# Designing a minibinder against a transcriptional regulator

Our target is a transcriptional regulator, or possibly one domain of it: MATTTASQRRAEARQEYDAFIAECPSRQVLDTIADKWVTLVLAALDGGPARYSQLSRQIAGVSQKMLTQTLRQLERDGLVDRTVTASVPVRVDYTLTPLGASLVAVIAPLKRWAEQHMPDVRSSRRRYDRRARDADRSPATRSD

We start from this 80-residue minibinder: SAEKVKDFLEVMKEDIKSGKISVFSALFYLPMYIYKLKDELNEEIIEVFKEMYSFLLEMAKNDKVLYEMVKNTYEYFFEN

The two are predicted to dock like this:
């Protein structure tokens, strides 16, 4: 095995990095996580494999139609595996794939941020809306 | 290997510094890369990733929301 030069190592790293980025563009990831039911199902499966009925109980307010559609989409996207066990009755389990688990790792901090900071966001919105109303009462003299 | 991971992350740092990708985007790419390497992780590779998150914190120091996102992601992976 030949020794790789520093220049060769950088070129190989650039190629590997570029290929990795091209496969997982950030916009497509953000579009995926923008679906409320997608993120809730992924979070529920982070605790381990689950049956449909367990997911339905864990995710408040999800309809059977929405849960079914969400699970099909996640399976199609390679984020969730569906495993059928031949038993009586038939057993179906949903689990995160490695790709799905990596996405959960990304969205968990964002979910925690939202839970911690929404009061601050709401306060900022109220201040902005107040300033906008005040500016409308005297728009000709406003500058900043 | 740790050298390959370090080289990969140096490319990512380069793109962050130049503006080709944002720190926000890197918060989605890094967990996917860590997970791809999960069977190869060792103490040396973990330290390389910790250094990368220190870099992201520095890049985000003037954006309170972004800084907190980086910090929470770091804690999720390395302090649990």
């Amino acid at each position: 095995m030949a020794t790789t030069t520093a220049s060769q190592r950088r070129a190989e790293a650039r190629q590997e990095y570029d290929a990795f980025i091209a496969e997982c563009p950030s916009r497509q990831v953000l579009d995926t996580i923008a679906d409320k039911w997608v993120t809730l199902v992924l979070a529920a499966l982070d605790g381990g494999p689950a049956r449909y009925s367990q997911l339905s109980r864990q995710i408040a307010g999800v309809s059977q139609k929405m849960l079914t559609q969400t699970l099909r989409q996640l399976e199609r996207d390679g984020l969730v595996d569906r495993t059928v066990t031949a038993s009586v009755p038939v057993r179906v389990d949903y689990t995160l794939t490695p790709l799905g688990a990596s996405l959960v790792a990304v969205i968990a901090p964002l979910k925690r941020w939202a839970e911690q900071h929404m009061p601050d966001v709401r306060s900022s919105r109220r201040r902005y809306d107040r300033r906008a109303r005040d500016a409308d009462r005297s728009p000709a003299t406003r500058s900043d | 290997s740790a050298e390959k991971v370090k080289d990969f992350l140096e490319v990512m740092k380069e793109d962050i510094k130049s503006g080709k990708i944002s720190v926000f985007s890197a918060l989605f790419y890094l967990p996917m890369y860590i997970y791809k390497l999960k069977d190869e992780l060792n103490e040396e590779i973990i330290e390389v990733f910790k250094e990368m998150y220190s870099f992201l914190l520095e890049m985000a120091k003037n954006d309170k929301v972004l800084y907190e996102m980086v910090k929470n992601t770091y804690e999720y992976f390395f302090e649990n």

The site is almost entirely helical. One stretch of the target presents the charged R9 and R14 and the aromatic Y17 and F20, then continues through C24 and S26 to L30. A second, largely hydrophobic stretch runs from P98 to W113. The binder lays helix 1 along the first stretch, helix 4 along the second, and helix 2 across both.

The structures we discuss and the effect of every change come from computational prediction, not from measurement. Each variant is built on the best design so far, the incumbent, and compared with it. All changes are in the binder.

## 1. F28->L and T73->A

We begin with F28->L and T73->A, and predicted affinity holds about level, so the starting design stays. In helix 2, F28 lies against target V29, L30, I33 and V106, while the smaller leucine keeps only L30. Position 73, in helix 4, has no consistent contact either way. The contacts don't explain why the lost packing costs so little.

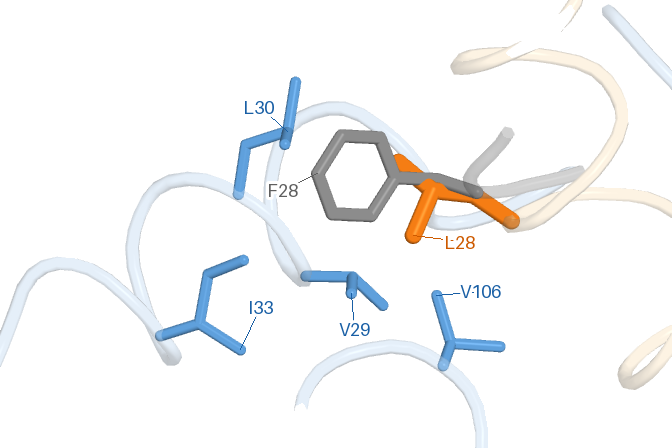
F28->L, with the old side chain in gray, the new one in orange, and target V29, L30, I33 and V106 in blue. Throughout, dashed lines are the polar contacts of just the one model drawn; only those that persist from model to model count as bonds in the text.

## 2. F8->Y and Y33->F

The variant with F8->Y and Y33->F scores below the incumbent. F8, in helix 1, rests on target E16, Y17 and F20, and binder Y33 meets that same F20 from helix 2. One ring gains a hydroxyl and the other loses one. The variant cannot be placed reliably on the target, and either change could be responsible.

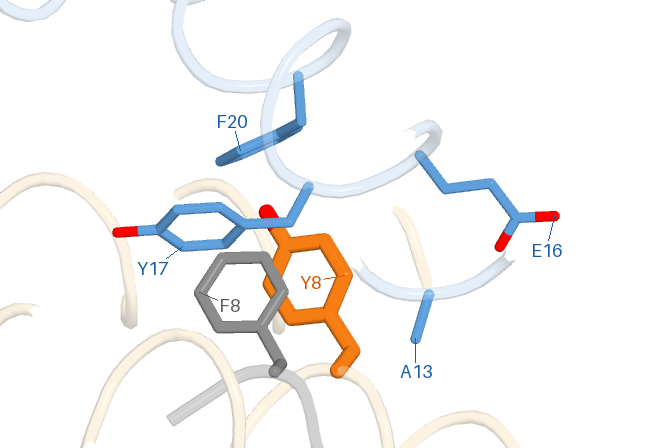
F8->Y beside target A13, E16, Y17 and F20.

## 3. F8->M and F77->I

With F8->M and F77->I, predicted affinity falls. Methionine is still hydrophobic, but lacks the flat face that F8 offers target Y17 and F20. Binder F77, in helix 4, has no regular partner on the target here. That points toward position 8, although the variant's docking is too uncertain to check.

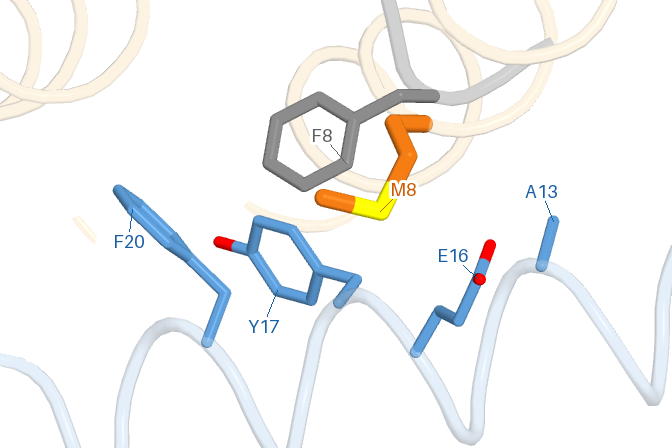
F8->M with target A13, E16, Y17 and F20.

## 4. D15->P and K36->Q

The calculation disfavors D15->P with K36->Q. In the incumbent, D15 forms a salt bridge with target R14 and a hydrogen bond to target Y17, while K36 leans on target F20. Proline removes the charge and may distort helix 1, and glutamine shortens the side chain at 36. No dependable arrangement emerges to tell these effects apart.

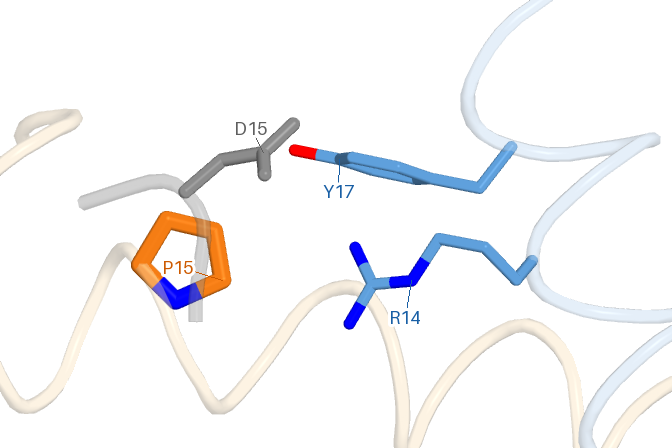
D15->P near target R14 and Y17.

## 5. D7->Q and M32->Y

Next come D7->Q and M32->Y, and the modelled interaction gets weaker. A neutral glutamine cannot keep D7's salt bridge to target R9. In helix 2, M32 sits on target F20 and C24, and tyrosine brings both bulk and a polar tip to that nonpolar spot. Either might hurt, but the new complex is too uncertain to interpret.

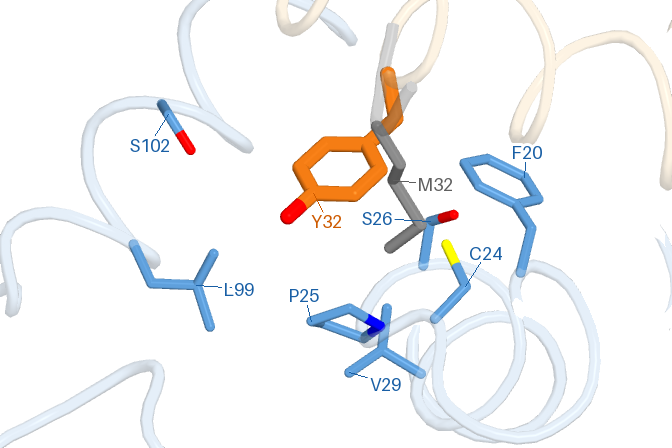
M32->Y among target F20, C24, P25, S26, V29, L99 and S102.

## 6. D15->K and I21->W

Combining D15->K with I21->W is predicted to diminish binding. Lysine would face target R14 with a like charge, plausibly turning attraction into repulsion. The binder's I21, in a loop, only grazes target Y17. We can't say where the much larger tryptophan goes, because the variant has no trustworthy placement.

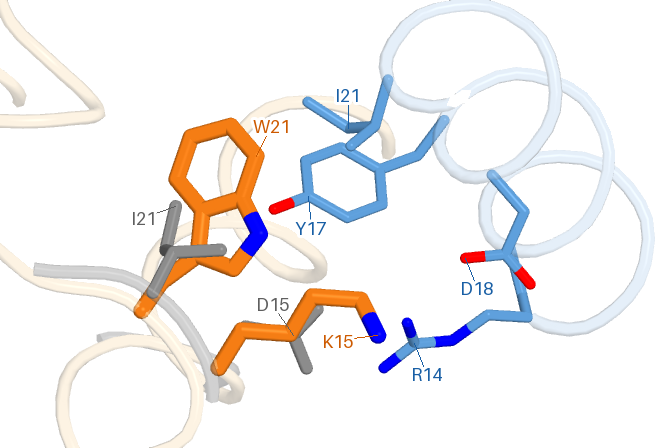
D15->K and I21->W laid onto the earlier design's pose, with target R14, Y17, D18 and I21.

## 7. F8->K and Y76->M

F8->K and Y76->M together score below the incumbent. Lysine puts a charge where F8 meets the target's Y17 and F20 rings, and methionine replaces the helix 4 ring resting on target A105. The bound geometry is again unclear. All three replacements of F8 have now lost, which suggests phenylalanine suits this spot, though each came with a second change.

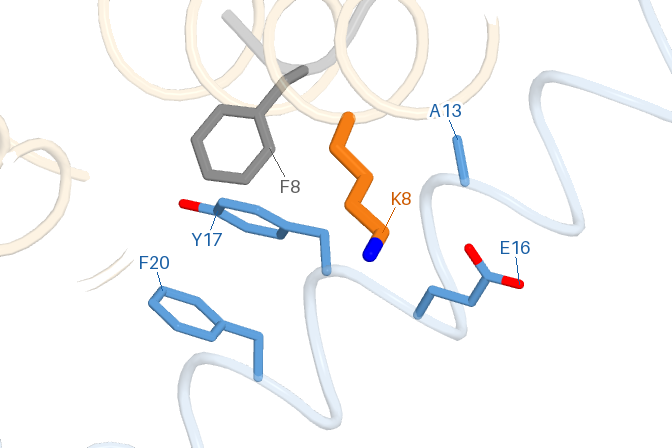
F8->K next to target A13, E16, Y17 and F20.

## 8. V11->F and Y35->N

V11->F with Y35->N leaves predicted affinity essentially unchanged, and neither is kept. In helix 1, F11 retains valine's contacts with target A13, R14 and Y17 and adds R10. In helix 2, position 35 shifts from target P98 to L99. Binder K4 gains a salt bridge to target E16, but binder E14 and D15 lose theirs to target R14, so gains and losses may cancel.

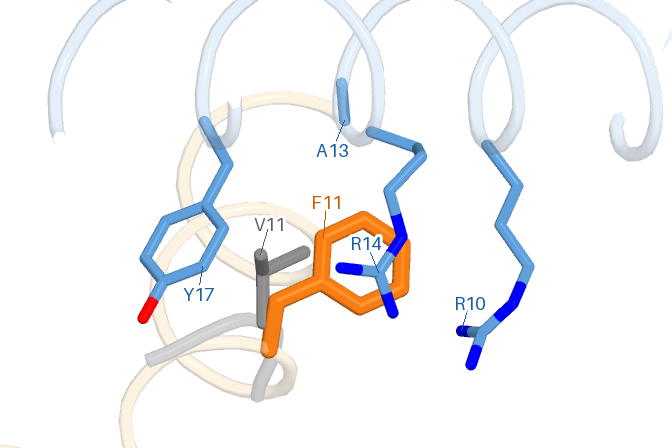
V11->F with target R10, A13, R14 and Y17.

## 9. S25->D and M32->F

With S25->D and M32->F, predicted affinity rises sharply, and this variant becomes the incumbent. Where methionine reached target F20 and C24, phenylalanine also reaches P25, S26, L99 and L103, bridging the two stretches of the site. Binder F28, P31 and V65 pick up target I107, L103 and L110, respectively.

D25, also in helix 2, merely brushes target L30, where serine had no lasting contact. The ring is therefore the likelier cause, though it isn't tested alone. Tyrosine at 32 may have lost earlier through its hydroxyl, or through the accompanying D7->Q.

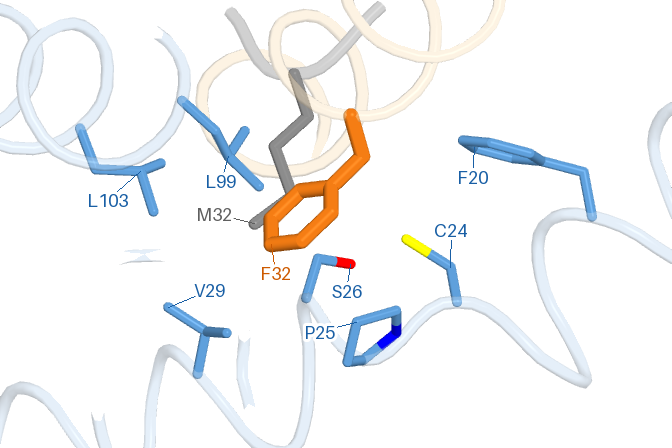
M32->F amid target F20, C24, P25, S26, V29, L99 and L103.

## 10. Y29->D and V65->L

The pair Y29->D and V65->L scores about level with the incumbent, which stays. Y29, in helix 2, covers target F20, I21, C24 and S26. Aspartate keeps only S26, but hydrogen bonds to its backbone. In helix 4, leucine adds target P109 to valine's partners, L110 and W113. These gains may offset the lost packing and binder D15's lost hold on target Y17.

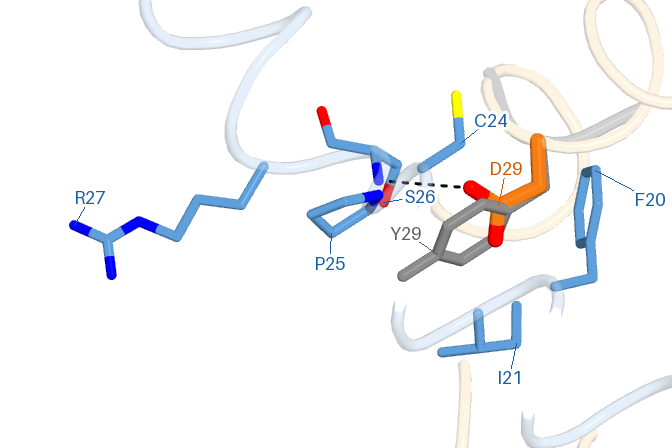
Y29->D beside target F20, I21, C24, P25, S26 and R27.

## 11. F28->M and Y29->L

Under F28->M and Y29->L, the modelled interaction gets much weaker. F28 by now touches target L30, I33, L103, V106 and I107. Methionine gains V29 but gives up L30, L103 and I107, while leucine at 29 lets go of target C24 and S26. Binder P31 and V65 lose contacts too. Each position has tolerated a substitution before, so perhaps the trouble is loosening both neighbours at once.

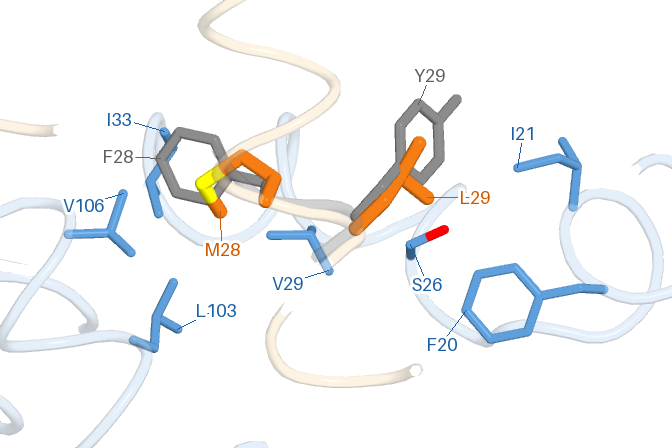
F28->M and Y29->L with target F20, I21, S26, V29, I33, L103 and V106.

## 12. P31->V and Y35->H

P31->V with Y35->H is predicted to boost binding, and we carry both forward. Y35 was resting on target L99. Histidine touches both P98 and L99 and hydrogen bonds to target S102, a polar group on an otherwise greasy surface. Valine keeps proline's contact with target L103 and restores a backbone NH, which may steady helix 2. Both changes could contribute.

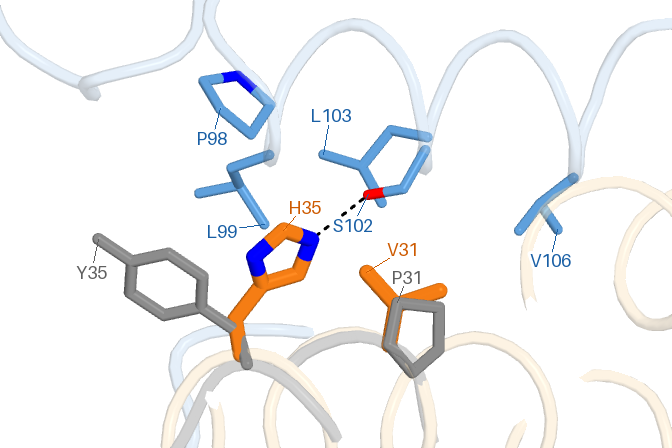
P31->V and Y35->H facing target P98, L99, S102, L103 and V106.

## 13. E3->Q and Y29->D

For E3->Q plus Y29->D, predicted affinity hardly moves, and the incumbent stands. Glutamine gives up a salt bridge from helix 1 to target R9. Aspartate at 29 keeps target I21 and loses C24, but hydrogen bonds to both the backbone and side chain of S26. Once more, polar bonding seems able to stand in for the ring's packing.

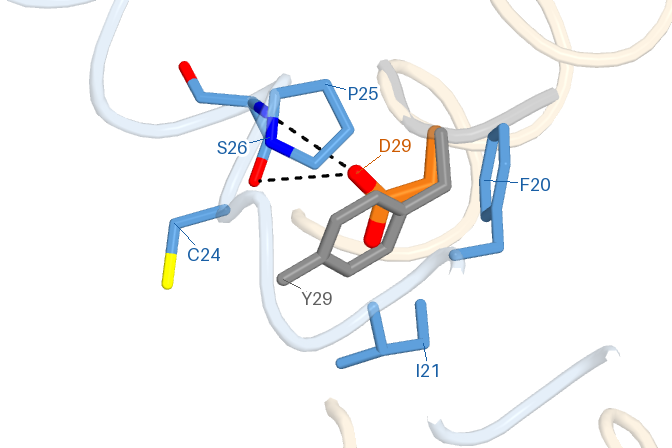
Y29->D near target F20, I21, C24, P25 and S26.

## 14. H35->R and V65->A

H35->R with V65->A is strongly disfavored by the calculation. The long, charged arginine only skims target L99, losing P98 and the hydrogen bond to S102. Alanine appears too short to reach target L110 and W113. Binder L27, F28 and V31 also shed contacts, as though weakening both ends of the target's second stretch loosens the middle.

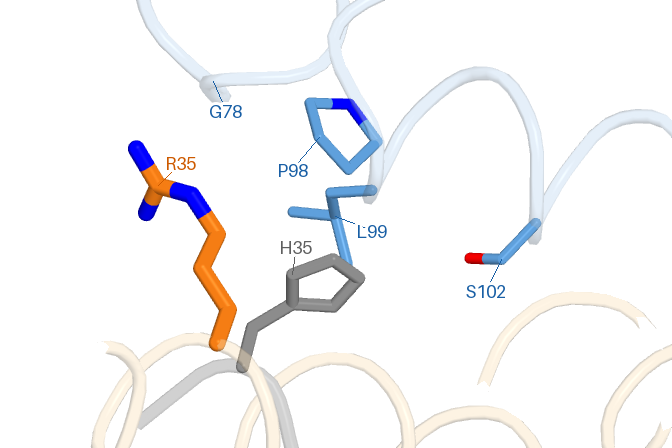
H35->R with target G78, P98, L99 and S102.

## 15. Y29->A and F77->R

Now take Y29->A and F77->R: predicted affinity falls. Alanine scarcely reaches target I21, C24 and S26, and unlike aspartate it has no side-chain hydrogen bond to offer in exchange. F77 lies on target S102 in this incumbent, and arginine makes only glancing contact there. Either loss could account for the result.

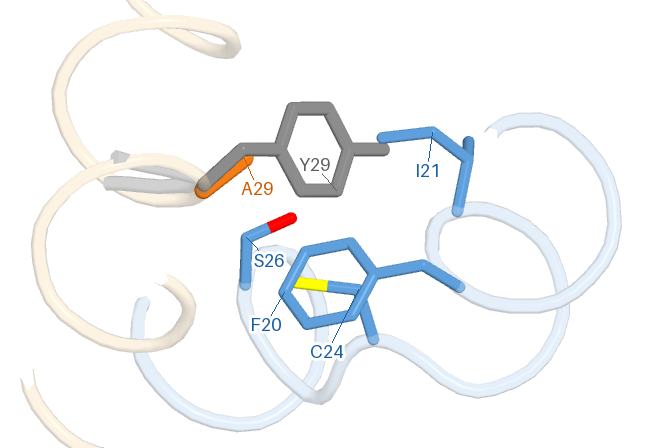
Y29->A opposite target F20, I21, C24 and S26.

## 16. N72->I and Y76->T

Two changes in helix 4, N72->I and Y76->T, are predicted to diminish binding. Isoleucine still touches target P109, but cannot make asparagine's hydrogen bond to the backbone of target A105. Threonine keeps A105 but falls short of target A101 and S102, which the ring covered. Binder L27 also loses target V106. Both the missing bond and the reduced coverage may matter.

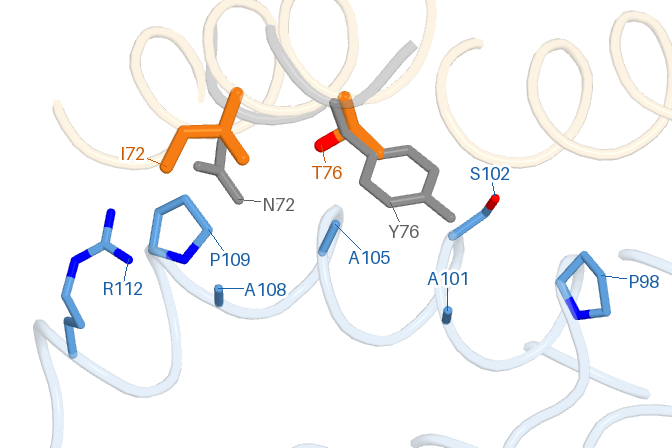
N72->I and Y76->T along target A101, S102, A105, P109 and their neighbours.

## 17. T73->S and Y76->F

The variant carrying T73->S and Y76->F scores above the incumbent and replaces it. Phenylalanine covers target A101, S102 and A105 just as tyrosine did, and serine touches target V106 more lightly than threonine. Binder V65 gains target P109, while binder V31 loses target L103. Dropping the ring's hydroxyl may make it easier to bury, but the contacts offer no clear explanation.

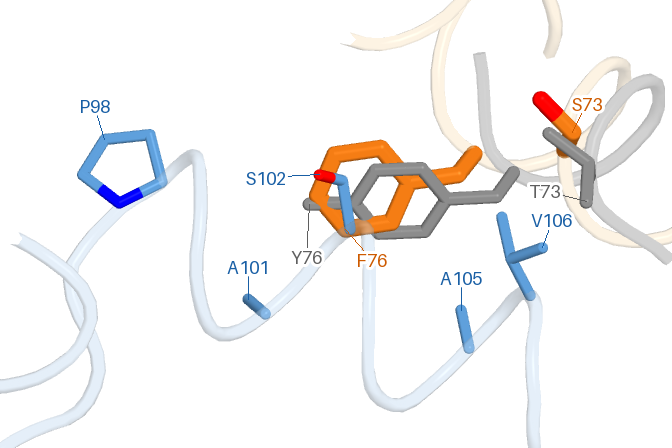
Y76->F and T73->S with target P98, A101, S102, A105 and V106.

## 18. M12->D and L27->E

With M12->D and L27->E, the modelled interaction gets far weaker. M12, in helix 1, lies on target Y17, and L27, in helix 2, on target V106. Both nonpolar side chains become acids, which are costly to pull out of water. That is a likely reason, though the variant yields no reliable complex to inspect.

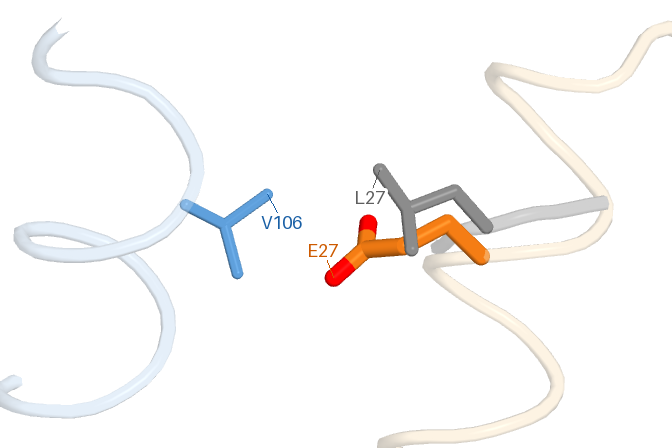
L27->E laid onto the earlier design's pose, beside target V106.

## What this target wants

The best design overall is variant 17, which carries S25->D, P31->V, M32->F, Y35->H, T73->S and Y76->F. It scores far above the start, and its interface is predicted with confidence.

Here is its sequence: SAEKVKDFLEVMKEDIKSGKISVFDALFYLVFYIHKLKDELNEEIIEVFKEMYSFLLEMAKNDKVLYEMVKNSYEFFFEN

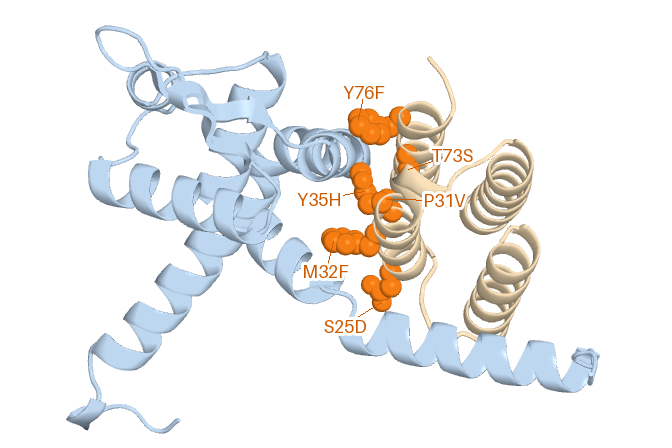
The whole final complex, with the target in pale blue, the binder in pale orange, and side chains that differ from the start as orange spheres.

The predictions favor a hydrophobic centre on helix 2. Binder F32 spans target C24 and L103, flanked by binder L27 and F28, while H35 supplies a hydrogen bond to target S102. Position 29 appears to accept either a tyrosine that packs or an aspartate that bonds to target S26.

On helix 4, they favor phenylalanine at 76, asparagine at 72 for the backbone of target A105, and valine or leucine at 65 to reach target L110 and W113. On helix 1, they favor keeping F8 and M12 against the target's aromatic patch, with acids such as D7 and D15 facing its arginines, although some salt bridges can be lost without an evident penalty.

Because the changes came in pairs, these preferences are inferences. With that caution, the predictions argue against charges at binder positions 8, 12 and 27, proline or lysine at 15, arginine at 35, and trimming 29, 65 or 76 without a new interaction in return.